Mutating a minibinder against glucose 1-dehydrogenase

The target is a bacterial glucose 1-dehydrogenase: MSTPLSELFDLTGRVAIVTGGATGIGRQMADALAEAGADLVLCARDGERCAAAAAELADAHGVRAVGAACDTRDQTQVQAVVDRAVAEFGRIDVLVNNAGTTWAAPPEEMPLTGWQKVIDVNLTGVFLFAQAAGRVMLAQGAGRIVNIASIMAMRGAPAESIDAIAYNASKGGVVTFTQDLACKWASRGVNVNAIAPGWFPSIMSDKVFAERKEVILDRIPLGRFGSESDLKGAIVFLSSSASSFVTGHTLVVDGGQLAQ

The starting design is an 87-residue minibinder: ERRRRREYGILDNDDGDDVAVRYEQDGDEAKAEAWLPDDDEELDVEVEREDGDTIITIHPKDPDDDNLVLTISRRNGETTATEERVR

Co-folded model of the target and the binder:
Amino acid sequence: MSTPLSELFDLTGRVAIVTGGATGIGRQMADALAEAGADLVLCARDGERCAAAAAELADAHGVRAVGAACDTRDQTQVQAVVDRAVAEFGRIDVLVNNAGTTWAAPPEEMPLTGWQKVIDVNLTGVFLFAQAAGRVMLAQGAGRIVNIASIMAMRGAPAESIDAIAYNASKGGVVTFTQDLACKWASRGVNVNAIAPGWFPSIMSDKVFAERKEVILDRIPLGRFGSESDLKGAIVFLSSSASSFVTGHTLVVDGGQLAQ
Amino acid sequence: ERRRRREYGILDNDDGDDVAVRYEQDGDEAKAEAWLPDDDEELDVEVEREDGDTIITIHPKDPDDDNLVLTISRRNGETTATEERVR
Repeated sequence: MSTPLSELFDLTGRVAIVTGGATGIGRQMADALAEAGADLVLCARDGERCAAAAAELADAHGVRAVGAACDTRDQTQVQAVVDRAVAEFGRIDVLVNNAGTTWAAPPEEMPLTGWQKVIDVNLTGVFLFAQAAGRVMLAQGAGRIVNIASIMAMRGAPAESIDAIAYNASKGGVVTFTQDLACKWASRGVNVNAIAPGWFPSIMSDKVFAERKEVILDRIPLGRFGSESDLKGAIVFLSSSASSFVTGHTLVVDGGQLAQ
Repeated sequence: ERRRRREYGILDNDDGDDVAVRYEQDGDEAKAEAWLPDDDEELDVEVEREDGDTIITIHPKDPDDDNLVLTISRRNGETTATEERVR
């Protein structure tokens, strides 16, 4: 008998860590995981904001949730979050590596320190969290890692567009990291995938890219930016039994921008 | 010959908050904006240029906190950006 479809997407009894989970698309994905029944650990550098977001999601969805301060560049802080997840919940079923940063400057003027910070957060931090949470998942014989890449991992941008070469390089690294880790952990019950979002509005993107919104929008075949609901299906699918035969994949959620 | 320069980045704040900063130079004109990206809260900012450095001073919302100073320096074929706390 095949597993009922509704059970494939059910995360009741599962525990998910979401980095950068208090705001933006991290919050949207954390909300979707809690709606599907998962207990949550949210972390970011702002521990108070994480605790507040966790409380709101716990109340809204009837799950348990905790927030923790964590700089994902710091291996000791990463381990502390993983240890807390195990202490509070006894397991880790899902890791969403969403924490990220950027530094934009023309390539010939990019400060090495800005480049390095982006690599450290967007790529090294993904590795550190996947390693720490992954040890727990390997011991369990089960787990799901979802790394948040970007459509910018896949394409260059014209010179008159956004000068985010470090961000783009780091997100390209996440795609390849996802593929290789999936191959290494598949026989041990851990699936590793990525989501590559297109343009999702945020307070930061609204301020930084206001002058370019019309140009960006013209490049999206669906004619709109991503909404608060557009990542829900993707994150629940990749975090649940619904994707058991999917590993090493990068799922693009971009309104068709890359298809053209 | 002088090109318009645009740069923005995310700086680490003492309380774990991120601070977004955007800098733009067009010839002799320079301006900066700084804000808390998670709250959409603007911060007072000053820009000065000294000996080839661009110094951006960001004043925290709480006046008892230290200022956040970003220095962008271009010397010897090297561009660096350093953050520091200043009373």

All the structures and binding effects described here are computed, and none has been measured.

How does Y8P+P37V rate for affinity: positive, negative or null? In the starting design, our first reference, binder Y8 sits in strand 1 against target T102, A104, V208 and F209, with a backbone hydrogen bond to A104. Binder loop residue P37 grazes target I203 and M204.

Prediction: Strongly negative, most likely. No reliable bound arrangement emerges. Proline lacks both the ring and a backbone NH, so it plausibly disrupts pairing with the target, though P37V may contribute.

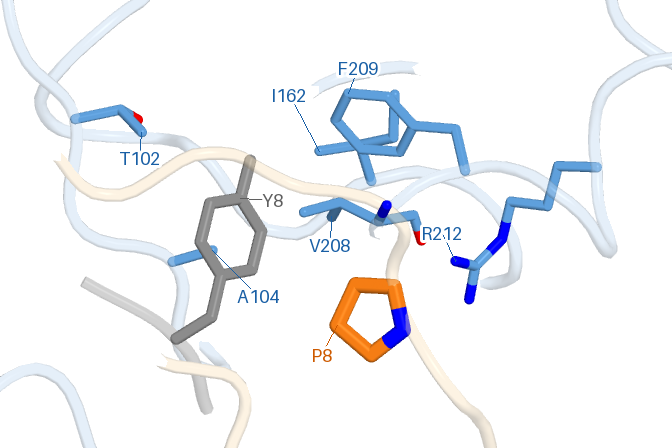
Y8P laid onto the reference pose near target T102, A104, V208 and F209, with the old side chain gray, the new one orange and target residues blue. Dashes in these pictures mark polar contacts in a single prediction; the description keeps to bonds found in a majority of the models.

Is L11W+D18Q a stronger or weaker binder than the reference? Binder L11, in strand 1, rests on target W103, while D18, in strand 2, forms a salt bridge with target R45.

Prediction: Much weaker. The binder cannot be placed with confidence. Tryptophan may be too bulky here, and glutamine gives up the charge that complements the arginine, so either could be responsible.

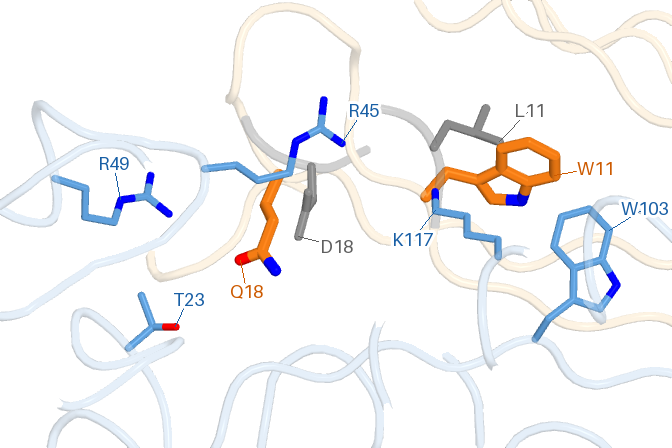
L11W+D18Q with target R45, W103 and K117.

Does D38R+A81I loosen the binder's hold? Binder loop residue D38 hydrogen-bonds to target T23 and pairs with the charge of target R49. Binder A81, in strand 8, nestles against target W103 and P111, its backbone bonded to T113.

Prediction: Yes, the modelled hold is greatly reduced. There is no trustworthy complex to inspect, but arginine could repel target R49, and branched isoleucine could crowd a space suited to alanine.

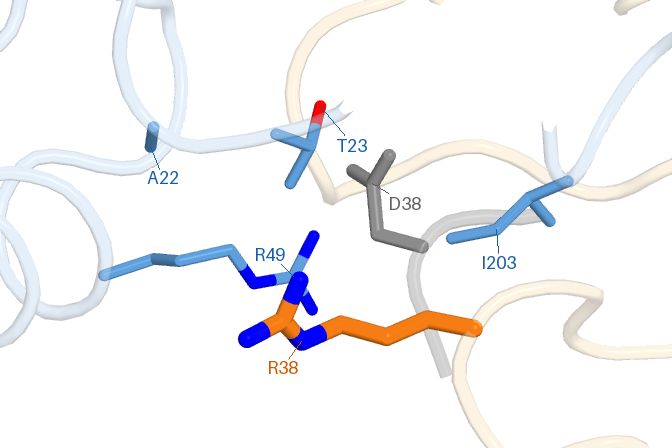
D38R with target T23, R49 and I203.

Does I10L reduce binding? Binder I10, in strand 1, touches target M204 and hydrogen-bonds through its backbone to target K117.

Prediction: Yes, it sharply reduces computed binding. No convincing pose remains, so contacts cannot explain why such a small change costs so much. Perhaps isoleucine's branching next to the backbone, which favors strands, keeps this segment in shape.

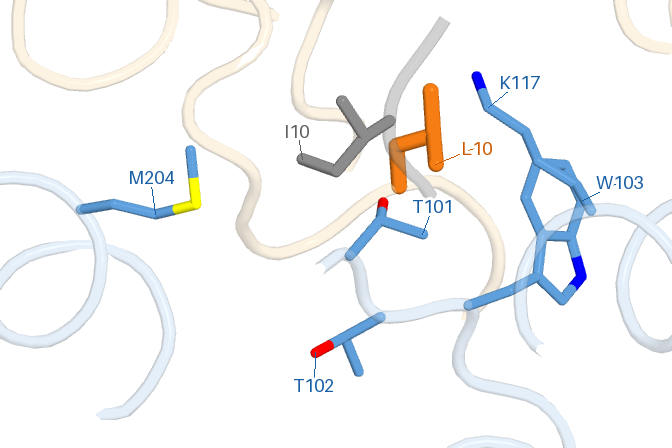
I10L with target T102, K117 and M204.

Is D38G+A81E expected to enhance or reduce affinity? In the reference, binder D38 meets target T23 and R49, and binder A81 lies against target W103 and P111.

Prediction: Expected to reduce it severely. The binder's placement becomes uncertain. Glycine removes a salt bridge and may loosen the loop, while glutamate brings bulk and charge to a largely nonpolar patch. Their effects cannot be separated.

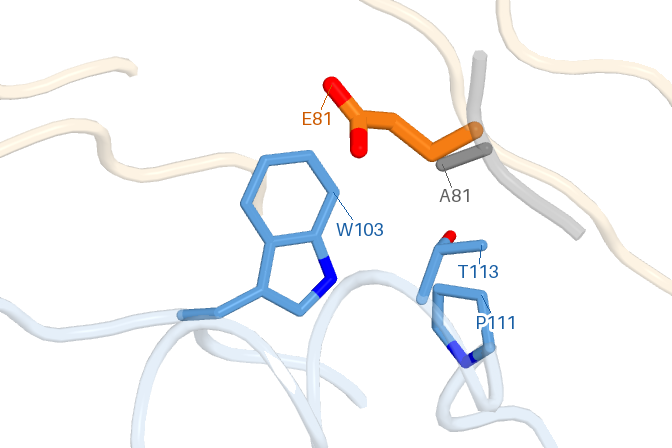
A81E with target W103, P111 and T113.

Is E7F+G16D positive, negative or null for affinity? Binder E7, in strand 1, hydrogen-bonds to target W103 and also touches A105. Binder G16, in strand 2, only skims target R45 and D46.

Prediction: Null, most likely, so the reference stays. Binder F7 touches the same residues without the hydrogen bond, and D16 makes no lasting contact. Binder D17 gains a salt bridge to target R49, while binder N13 loses its backbone bond to target R45. The gains and losses may cancel.

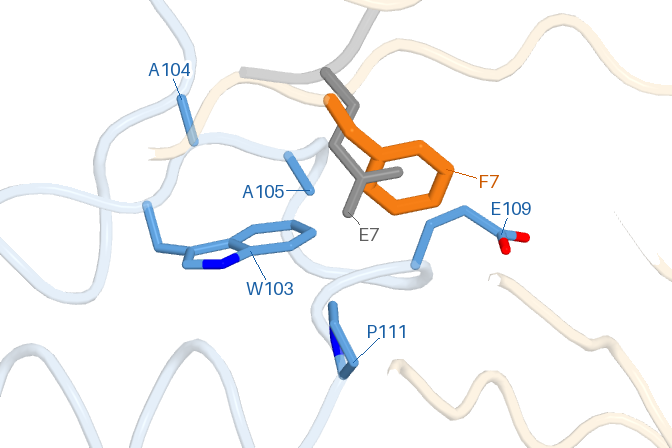
E7F with target W103, A105 and E109.

Does L11R make a stronger or weaker binder than the reference? The binder's L11 leans on the ring of target W103.

Prediction: Far weaker. No dependable pose is found. With only one mutation involved, position 11 is responsible, probably because a long, charged side chain is a poor substitute for a compact hydrophobic one, especially near target K117.

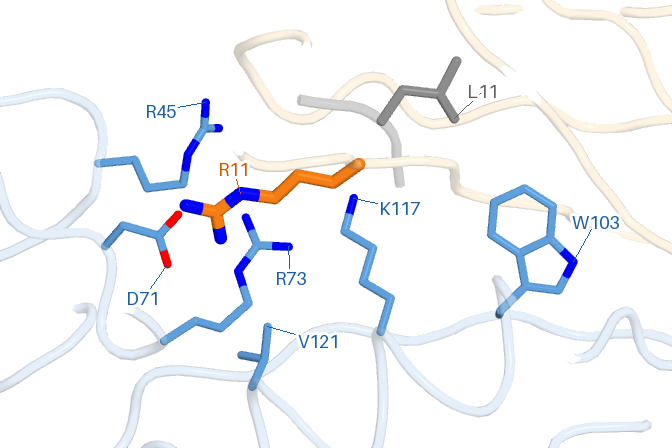
L11R laid onto the reference pose, with target R73, W103 and K117.

Does G9M+Y23L weaken the hold on the target? Binder G9, in strand 1, scarcely reaches target T102 and W103. Binder Y23, in strand 2, has no consistent target contact.

Prediction: No, the modelled hold becomes firmer, and this variant becomes the reference. Binder M9 settles against target W103, and binder I10 gains a backbone-to-backbone bond with target T102, although binder E7 lets go of target W103 and binder Y8 of target T102. Binder L23 stays out of the interface. Methionine covering the tryptophan is the likelier cause, but an effect of Y23L on the fold is possible.

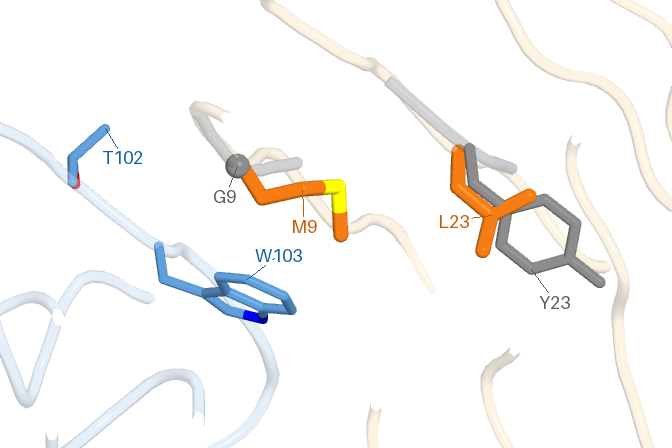
G9M+Y23L with target T102 and W103.

Does G16D+E83F reduce binding? Binder G16 brushes target R45 and D46. Binder E83, in strand 8, began with a salt bridge to target K117 but now only grazes it and W103.

Prediction: Yes, computed binding falls steeply. Binder D16 and F83 make only marginal contact, and the pose shifts. Binder A20, W35 and P37 meet target M204, while binder D12 loses its salt bridge to target R45 and binder I10 its bond to target K117. Since G16D appeared in a neutral variant, E83F is the likelier culprit, though the background differs.

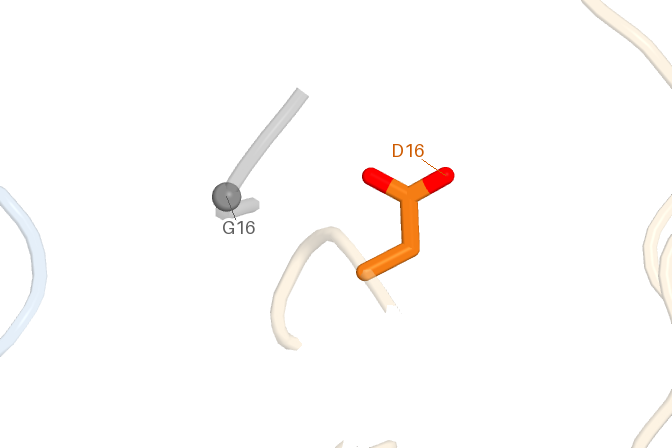
G16D, with the old binder laid onto the new pose and no target residue close enough to draw.

Should E7F+Y8F enhance or reduce affinity? Binder E7 now touches only target A105. Binder Y8 contacts target A104, I162 and V208 and pairs with the A104 backbone.

Prediction: Expected to enhance it, making this the new reference. Binder F7 spreads across target W103, A105, P106 and E109. Binder F8 keeps the backbone bond and lies against target T102, M204 and V208. Both rings seem suited to this largely nonpolar surface. E7F brought no gain alongside G16D, so the benefit may depend on Y8F or the neighboring M9.

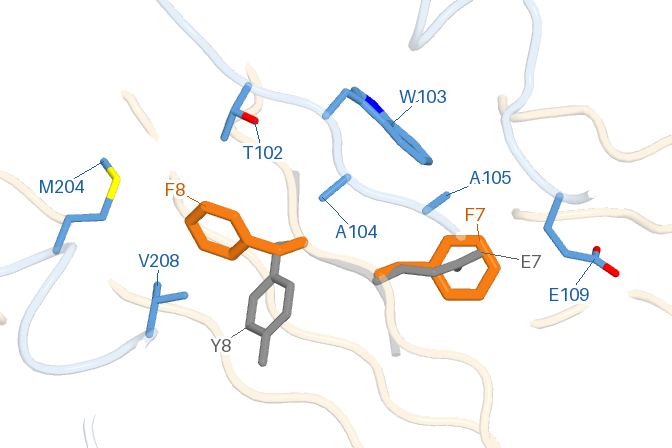
E7F+Y8F with target W103, A104, A105, M204 and V208.

How does D17S rate for affinity: positive, negative or null? Binder D17, in strand 2, sits near target D46, which is also negative.

Prediction: Positive, most likely, and D17S joins the reference. The backbones of binder S17 and G16 now hydrogen-bond to target R45, and G16 also pairs with the backbone of target D46, though binder F7 loses touch with target E109. Removing the repulsion probably lets this stretch draw closer.

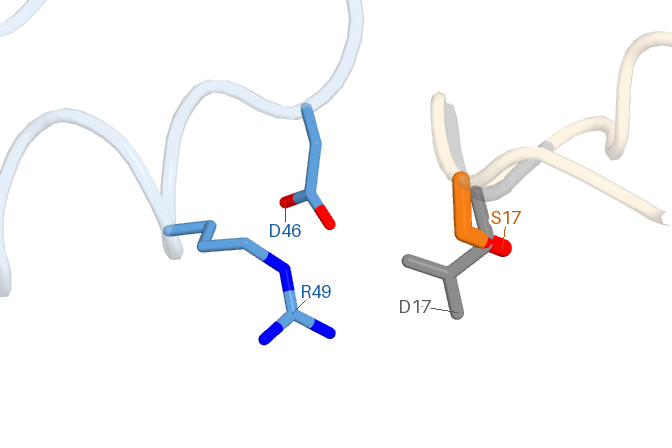
D17S with target D46 and R49.

Is E42P+A81M stronger or weaker than the reference? Binder E42, in strand 4, forms a salt bridge with target K207. Binder A81 still touches target W103 and P111 and bonds to T113.

Prediction: Weaker. Binder P42 loses the salt bridge, and M81 keeps its nonpolar neighbors but loses the backbone bond. Despite some new contacts along strand 1, binder W35 leaves target V208, and binder D38 no longer rests against target T23 and R49. Proline may distort its strand, or methionine may push the surfaces apart.

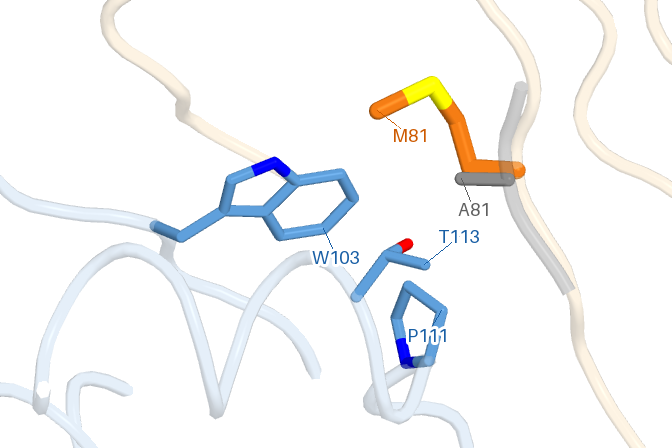
A81M with target W103, P111 and T113.

Does M9Y loosen the binder's grip? Binder M9 lies against target W103.

Prediction: Yes, the modelled grip is reduced. Binder Y9 still reaches target W103, but binder F7 no longer does, and a new contact between binder P37 and target M204 does not compensate. The rigid ring may compete with F7 for space that flexible methionine can share.

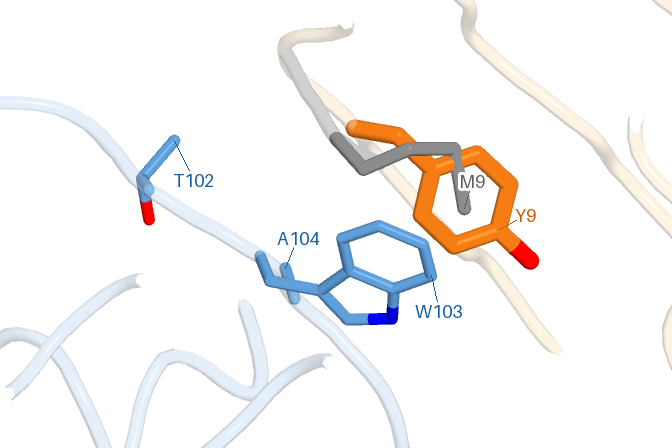
M9Y with target T102, W103 and A104.

Does R6P+D40N reduce binding? Binder R6, in strand 1, skims target A104, A105 and P106. Binder D40, in strand 4, touches target I203 and forms a salt bridge with K207.

Prediction: No, computed binding holds, and the reference is kept. Binder P6 stays peripheral, while N40 keeps the I203 contact without the salt bridge. Binder R5 switches its salt bridge from target E109 to D163, and binder I72 reaches target W103. Such rearrangements may offset the losses.

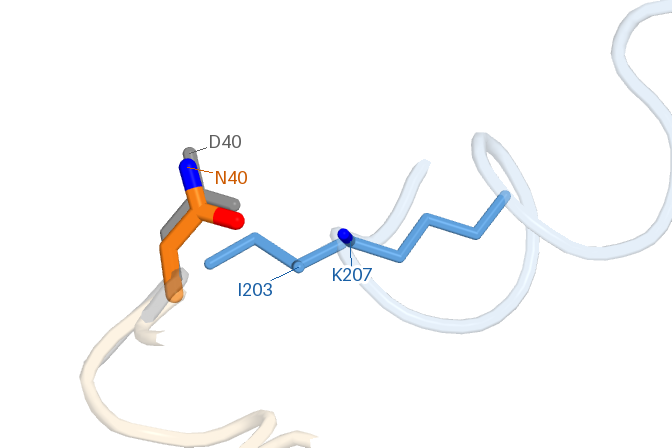
D40N with target I203 and K207.

Is L11F+D12P expected to enhance or reduce affinity? Binder L11 now only brushes target W103 and K117. Its strand 1 neighbor D12 forms salt bridges with target R45, R73 and K117, despite the nearby target D71.

Prediction: Expected to reduce it greatly. Binder F11 adds little contact, P12 touches target R45 without any salt bridge, and binder I10 loses its backbone pairing with target T102. The lost charge and a distorted strand are likely causes, though L11F may share the blame.

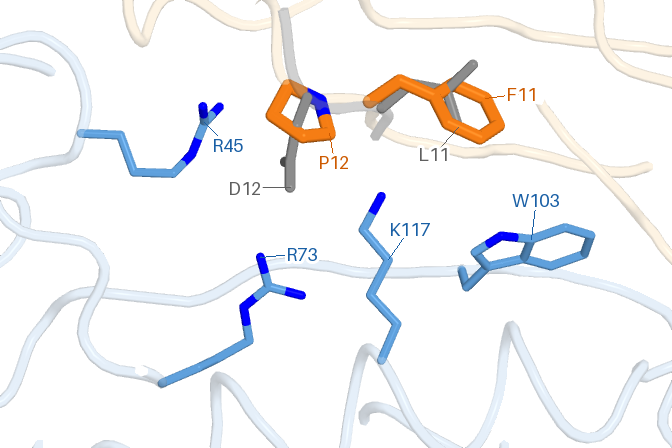
L11F+D12P with target R45, R73, W103 and K117.

Is N13Q+P37K positive, negative or null for affinity? Binder N13, in strand 1, bonds through its backbone to target R45, and binder P37 lightly touches target I203 and M204.

Prediction: Null, most likely, leaving the reference unchanged. Binder Q13 keeps the bond, as suits a backbone interaction, and K37 remains marginal. Binder G16 and S17 lose their bonds to target R45 and D46 at no clear cost, suggesting that D17S helps mainly by removing repulsion.

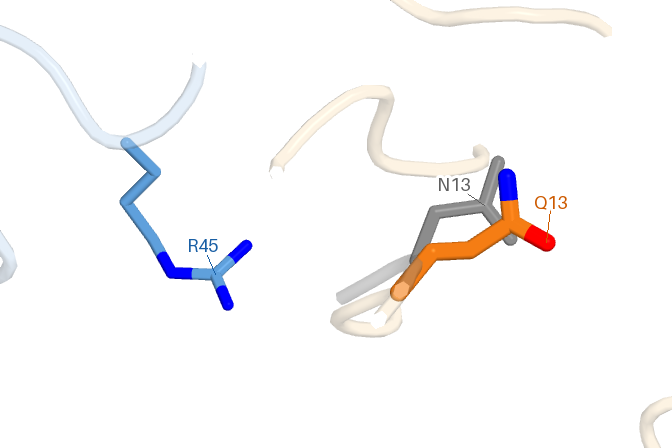
N13Q with target R45.

Is D38N a stronger or weaker binder than the reference? Binder D38 now rests against target T23 and R49 without its original salt bridge.

Prediction: Neither, about on par, so the reference stands. Binder N38 keeps both contacts and adds a backbone hydrogen bond to target R49. The charge seems dispensable here when the shape is preserved.

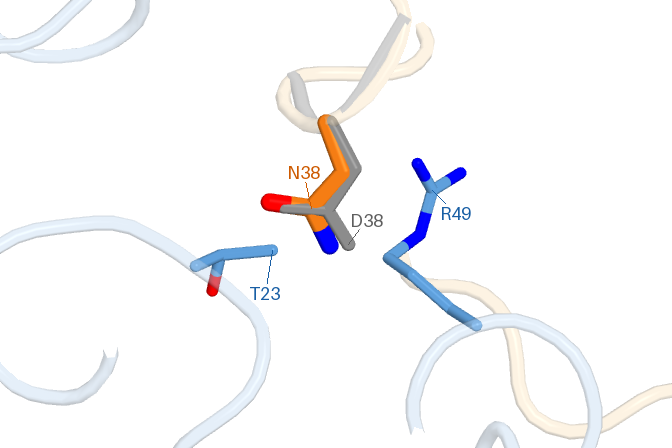
D38N with target T23 and R49.

The best design carries E7F+Y8F+G9M+D17S+Y23L and is predicted to bind far better than the start, with a confidently modelled interface: ERRRRRFFMILDNDDGSDVAVRLEQDGDEAKAEAWLPDDDEELDVEVEREDGDTIITIHPKDPDDDNLVLTISRRNGETTATEERVR

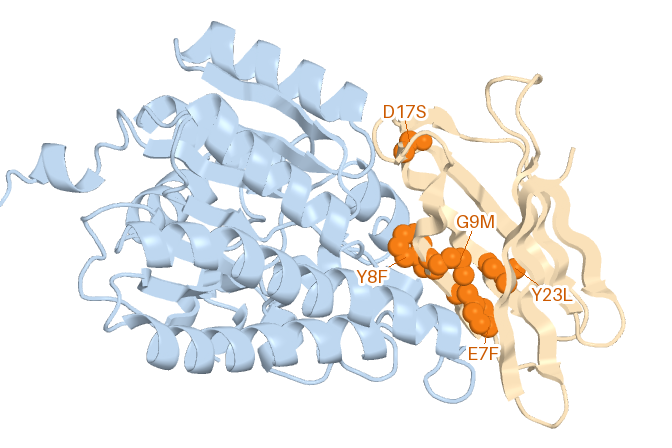
The final complex, with the target pale blue, the binder pale orange and side chains that differ from the start as orange spheres.

For this target, the predictions favor a binder whose first strand pairs with the backbone of target T102 and A104 and covers the surface around target W103, M204 and V208. That means phenylalanines at binder positions 7 and 8, methionine rather than tyrosine at 9, isoleucine rather than leucine at 10, and leucine kept at 11. Alanine looks safest at binder position 81: every larger replacement fares worse, although each comes with another mutation.

Around that core, the predictions favor aspartate at binder position 12, facing target R45, R73 and K117, and a small neutral residue at 17, beside target D46. The binder's acids at 18, 42 and 83 seem worth keeping, on the evidence of paired mutations only, while 38 and 40 tolerate asparagine. The changes to avoid are proline at binder positions 8 and 12, where it probably disrupts the pairing strand, arginine at 11, and side chains that crowd one another around target W103.